The surface this binder covers is a patch of loops and neighboring helices on a STAS-like domain-containing protein from Gammaproteobacteria. The binder is a helical miniprotein of 79 residues.

Target sequence: MKTRNKATVIINIGKDYSAIPFGRYRTDSKFSAEKFRDDVLIPALEKYDTVVIELDDVRMSYGSSFLEETFGGLIRRGFSAKDILRKIKVETELDDYRTEIKNYIDRAEKSVAH

Starting binder sequence: SELRTAWDLQTRDIAELYAEGTPEADYIAERDMRDLIRSMARLLGEKDPAAIERAYQEELERARREGEEERRRREAEAQ

Here is the predicted structure of the unmutated complex.
Amino acid sequence: MKTRNKATVIINIGKDYSAIPFGRYRTDSKFSAEKFRDDVLIPALEKYDTVVIELDDVRMSYGSSFLEETFGGLIRRGFSAKDILRKIKVETELDDYRTEIKNYIDRAEKSVAH
Amino acid sequence: SELRTAWDLQTRDIAELYAEGTPEADYIAERDMRDLIRSMARLLGEKDPAAIERAYQEELERARREGEEERRRREAEAQ
């Protein structure tokens, strides 16, 4: 992981985790969303005020299950949507991913609220 | 291979979108398919991505049917 300052860390998925991340659960692949969320993203959220996630250096496009488990899965792990949207900054040239990620967070929050 | 595994997992995940009754499942499934085809063509150097798309369209239709059948089963069990 890279840091810009003591309050901010930058995680580049393609360079720091995997050039071809895929799968929802640890049993799906070595570089799944569950592993990324639990081993990389949550520790960063606990240590830094802001976590910048750079999406655009992968060789294989993200599947919906990877994005949903990574970001919607934070809600299921106990994070509030307000804190996630405040603390995580998604850097990508692809606006569709940014919108999709927000939708997964919001949808997961509605699911756990009932 | 990792590409074959990713292909098989994508089919499973699309079926689950339909089984859960995910809002906008058709849109999400089409995006996932289009992105996977683009990725596969790029990584394999495929010169005819239409052939890959035809094979994937058949698999997408199967995944949708399987997911919808599973959704009906879950709804029946919940009653």

The structures, and whether each change helps or hurts binding, come from computation and have no experimental confirmation. Each candidate makes one substitution in the template, the best design so far, and is compared with it.

What does Ile28Leu do, at a binder position that only grazes the target's Ser64 and Tyr104? It is predicted to boost binding and enters the template. Leucine still just brushes Tyr104, while the binder's Asp32 gains contact with target Gly63 and its Asp35 loses contact with target Ser61. The benefit may be indirect.

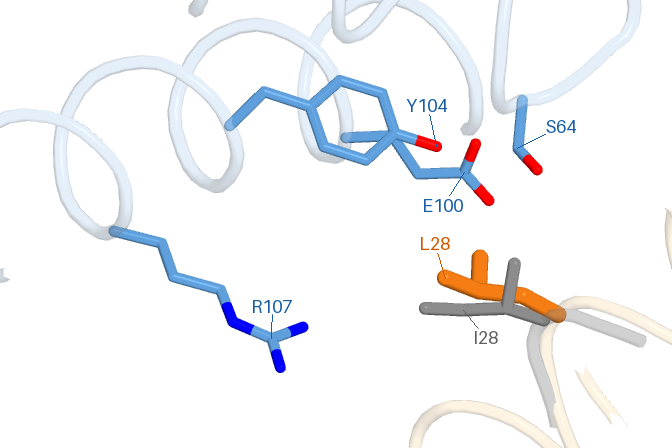
Ile28Leu near target Ser64, Glu100, Tyr104 and Arg107, with the old side chain gray, the new one orange and target residues blue. Here and below, any dashes link polar atoms that lie close in one sampled model; the text goes by what most predictions agree on, which may be fewer bonds.

The binder's Ser39 rests against target Met60 and hydrogen-bonds to Ser61. How does Ser39Gln fare? Predicted binding is far worse. Glutamine keeps those interactions, but the binder's Leu36 loses Met60 and contacts shift further along the helix. The longer side chain probably crowds the loop.

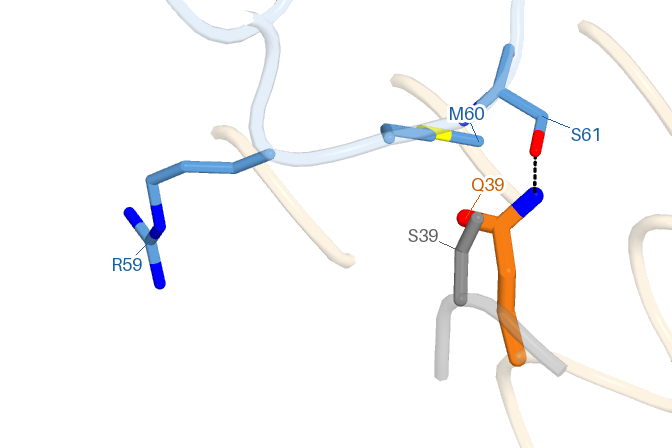
Ser39Gln beside target Arg59, Met60 and Ser61.

What follows from Asp13Ser, given that the binder's aspartate hydrogen-bonds to target Ser65? This candidate is a poorer predicted binder. Serine scarcely reaches Ser65 and the bond disappears, suggesting that the position needs aspartate's reach or its strong hydrogen-bond acceptors.

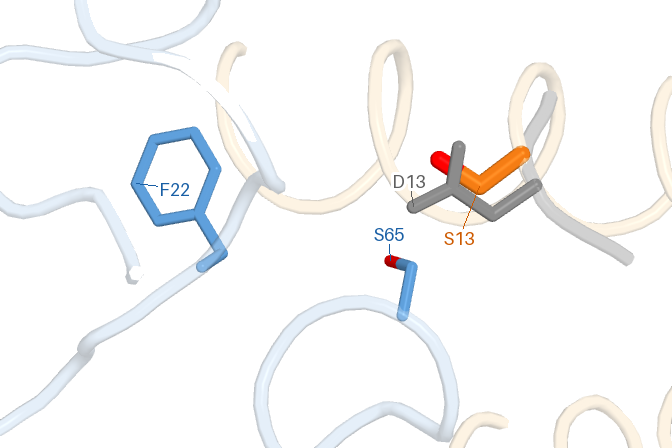
Asp13Ser with target Phe22 and Ser65.

The binder's Ala25 has no lasting contact with the target. What is the effect of Ala25Gly? It is predicted to bind better and becomes the template. Glycine makes no contact either, but the backbone of binder Leu36 gains a hydrogen bond to target Ser61. Glycine usually destabilizes helices, and the local contacts do not explain the gain, though the helix may settle differently.

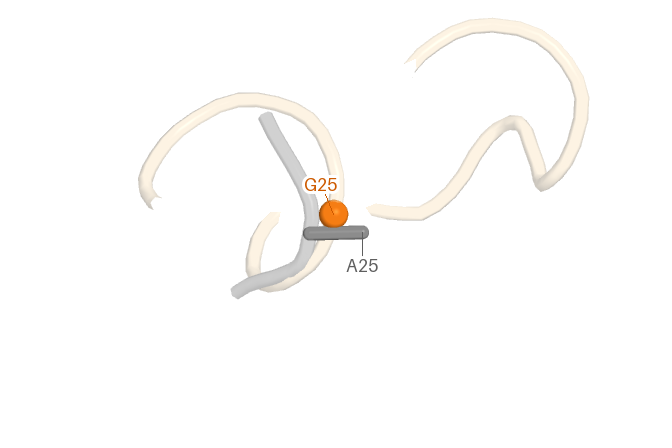
Ala25Gly, with no target residue close enough to draw.

How does Arg31Val compare, where the binder's arginine forms a salt bridge with target Glu100? It scores far below the template for predicted binding. Short, uncharged valine makes no steady contact with the target, and the lost charge pair is the likely cause.

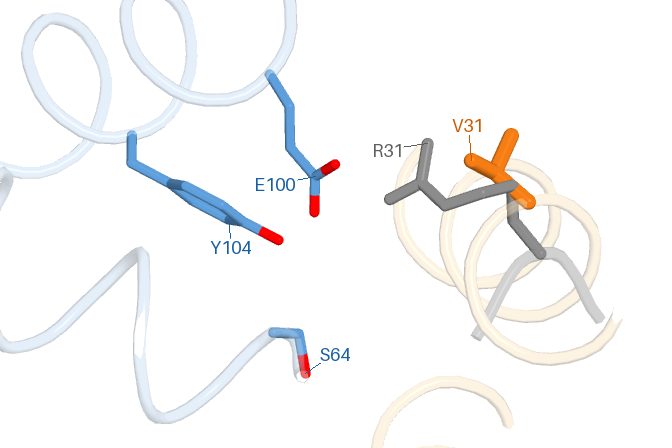
Arg31Val facing target Ser64, Glu100 and Tyr104.

The binder's Leu36 lies against target Met60, and its backbone hydrogen-bonds to Ser61. What happens with Leu36Glu? The substitution is predicted to diminish binding. Both contacts survive, although the binder's Asp35 loses its backbone bond to Ser61. A carboxylate is probably a poor neighbor for nonpolar methionine.

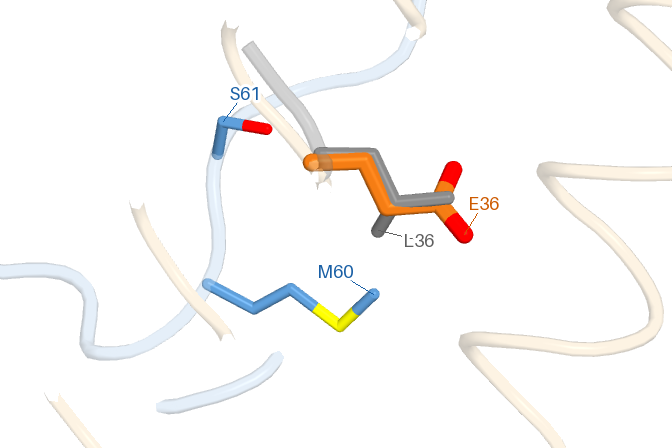
Leu36Glu beside target Met60 and Ser61.

What about Ser39His, replacing the binder serine that touches target Met60 and bonds to the Ser61 backbone? It is a much poorer predicted binder. No reliable bound arrangement emerges, so its contacts cannot be described. The ring may simply be too bulky for this spot.

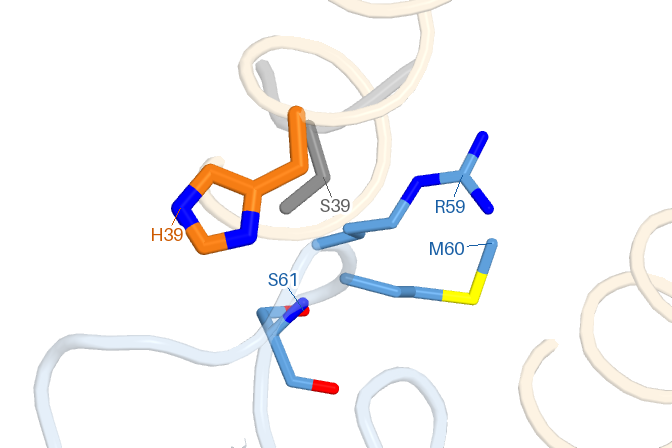
Ser39His near target Arg59, Met60 and Ser61.

What does Arg31Asn make of the binder position that pairs with target Glu100? It is predicted to bind worse, though the drop is smaller than with valine. Asparagine makes only glancing contact with Glu100, and binder Leu36 loses its bond to target Ser61. Polarity alone apparently cannot replace arginine's length and positive charge.

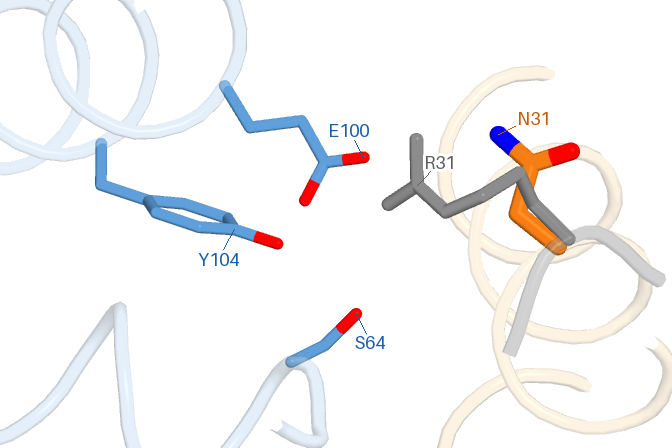
Arg31Asn facing target Ser64, Glu100 and Tyr104.

The binder's Gln10 hydrogen-bonds to the backbone of target Ser61. Where does Gln10Asn land? Predicted binding is about unchanged, and the template stays. The shorter amide loses the bond and only skims the target's Phe22, Met60 and Gly63, while binder Asp35 and Leu36 lose their backbone bonds to Ser61. These bonds seem dispensable here.

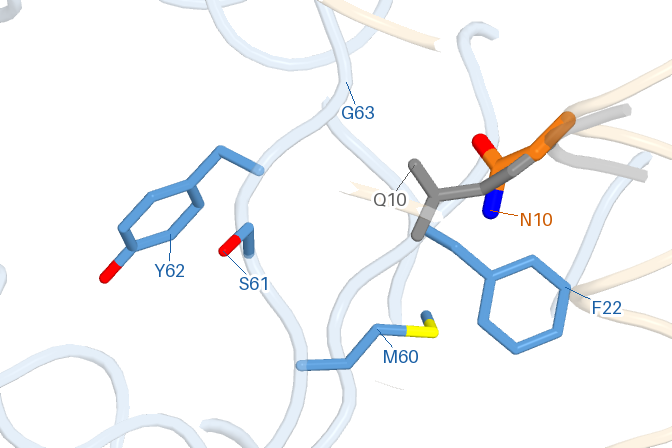
Gln10Asn among target Phe22, Met60, Ser61, Tyr62 and Gly63.

What comes of Glu2Pro, at the start of the binder's first helix, where glutamate leans on target Ile20? It is predicted to diminish binding sharply. Proline hardly touches target Phe22, and three other contacts vanish: binder Leu3 with Ile20, Gln10 with Ser61, and Glu24 with Arg107. Proline is often tolerated at a helix start, but here its rigid ring may alter how the helix sits.

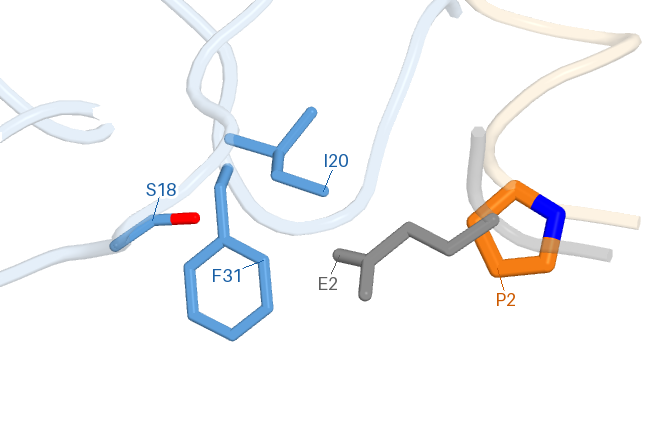
Glu2Pro near target Ser18, Ile20 and Phe31.

The binder's Leu43 packs against target Arg59. How does Leu43Trp perform? Its predicted binding scores below the template's. Tryptophan keeps Arg59 and reaches target Ile20, but binder Leu3 loses Ile20 and binder Asp32 loses Gly63. The large ring may displace existing packing.

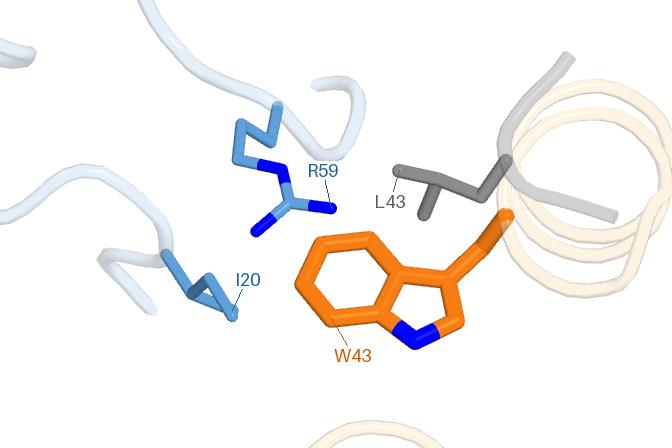
Leu43Trp with target Ile20 and Arg59.

And Ser39Val, in place of the binder serine that meets target Met60 and the Ser61 backbone? This candidate is predicted to bind far worse. Valine touches both residues without a hydrogen bond, and binder Asp35 and Leu36 lose their bonds to Ser61 too. Glutamine, histidine and valine are all larger than serine, so limited room is the likeliest shared explanation.

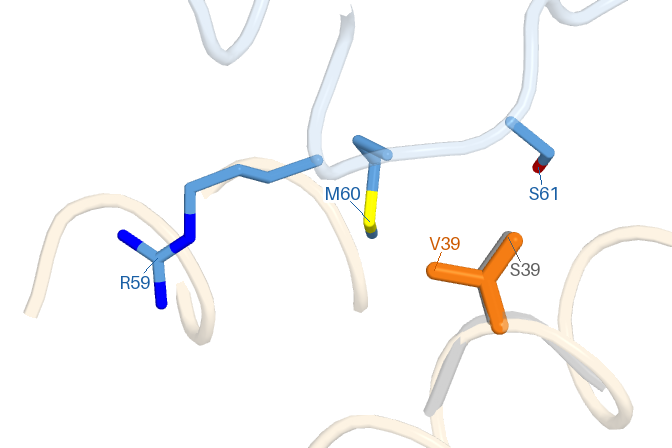
Ser39Val beside target Arg59, Met60 and Ser61.

The binder's Asp32 contacts target Gly63 and Ser64, hydrogen-bonding to the latter's backbone and side chain. What does Asp32His bring? It is a far better predicted binder and is adopted as the template. Histidine still packs against both residues, but now bonds to the target's Tyr62 backbone and Glu100. Binder Asp13 also gains a bond to the Ser64 backbone, although the contacts with target Ile20 and binder Glu24's salt bridge to Arg107 go. The ring probably helps by linking the target's loop and helix while removing a negative charge near Glu100.

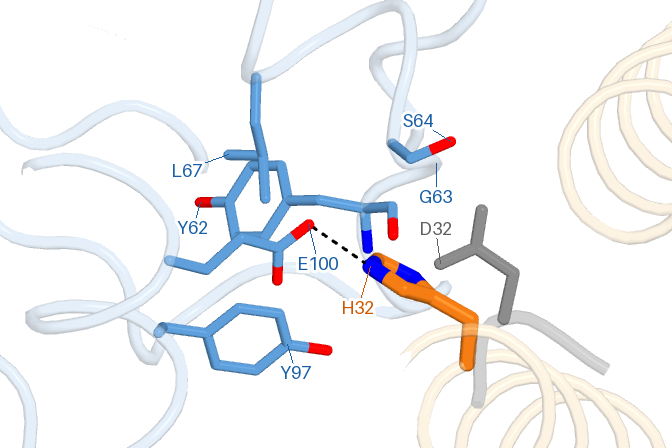
Asp32His among target Tyr62, Gly63, Ser64, Leu67, Tyr97 and Glu100.

What is the result of Ala15Met, at a binder position with no steady target contact? It scores about level with the template for predicted binding and is not kept. Methionine finds no partner either, which likely explains the indifference, though binder Leu17 loses target Ser64 and binder Glu24 loses Asn103.

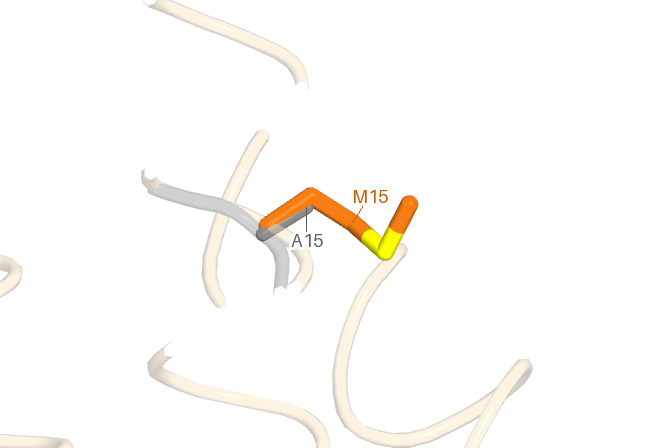
Ala15Met, with no target residue within drawing distance.

The binder's Glu20 forms a salt bridge with target Arg107. How does Glu20Ala turn out? It is predicted to bind about as well, and the template is retained. Alanine gives up the contact entirely. The pair may lie exposed at the rim, where water weakens charge attraction.

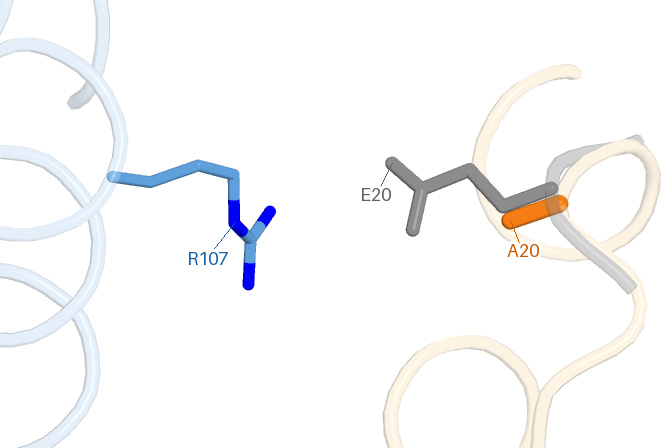
Glu20Ala opposite target Arg107.

What does Leu36Ile change, now that the binder's leucine engages the target only through a backbone bond to Ser61? Predicted binding holds roughly steady, so leucine stays. The bond persists, and binder Gln10 gains one to the backbone of target Gly63. Unlike glutamate, isoleucine preserves the nonpolar character that this site seems to prefer.

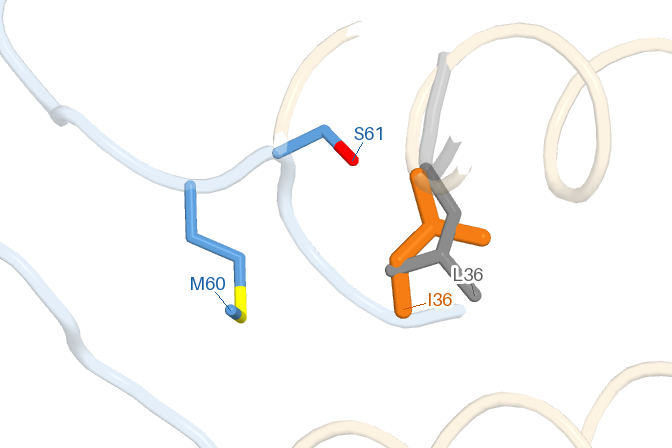
Leu36Ile beside target Met60 and Ser61.

The binder's Ala6 nestles against target Phe22 and Met60. What is the effect of Ala6Leu? It is a comparable predicted binder and is not carried forward. Leucine touches the same pair, and binder Met40 and Leu43 gain Met60, but contacts with the target's Arg59, Gly63 and Ser64 are lost. Gains and losses may cancel.

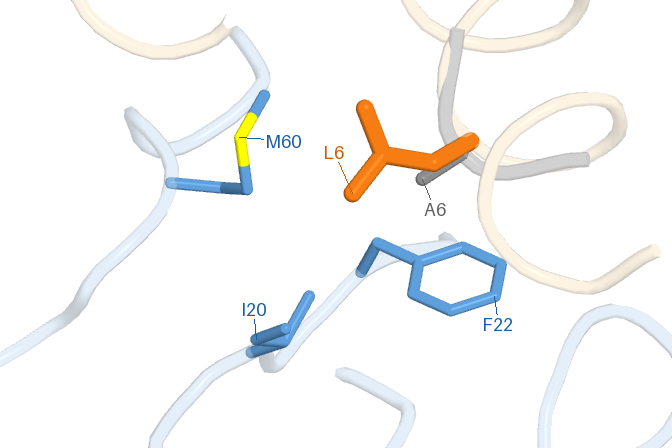
Ala6Leu with target Ile20, Phe22 and Met60.

The best design overall is Ile28Leu/Ala25Gly/Asp32His, which is predicted to bind far better than the starting binder, with a confidently modelled interface.

Final binder sequence: SELRTAWDLQTRDIAELYAEGTPEGDYLAERHMRDLIRSMARLLGEKDPAAIERAYQEELERARREGEEERRRREAEAQ

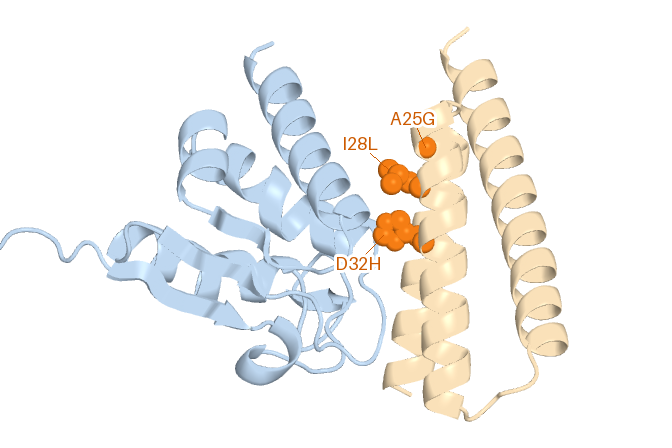
The final complex, with the target pale blue, the binder pale orange and side chains that differ from the start as orange spheres.

Against this target, the predictions favor complementing Glu100 with a long, positive side chain at binder position 31 and a hydrogen-bonding histidine at 32. They favor a small serine at 39, against the target's Met60 and Ser61, and aspartate at 13 to bond with its Ser64 and Ser65. Binder residues 2, 5, 6 and 9 cover target Phe22, with alanine or leucine acceptable at 6. Position 36 suits leucine or isoleucine, and leucine is preferred at 28 and 43. Glycine is favored at 25 for unclear reasons, while positions 10, 15 and 20 tolerate the changes tried.

The predictions argue against larger residues at binder position 39, short neutral ones at 31, serine at 13, negative charge at 32 or 36, proline at 2 and tryptophan at 43.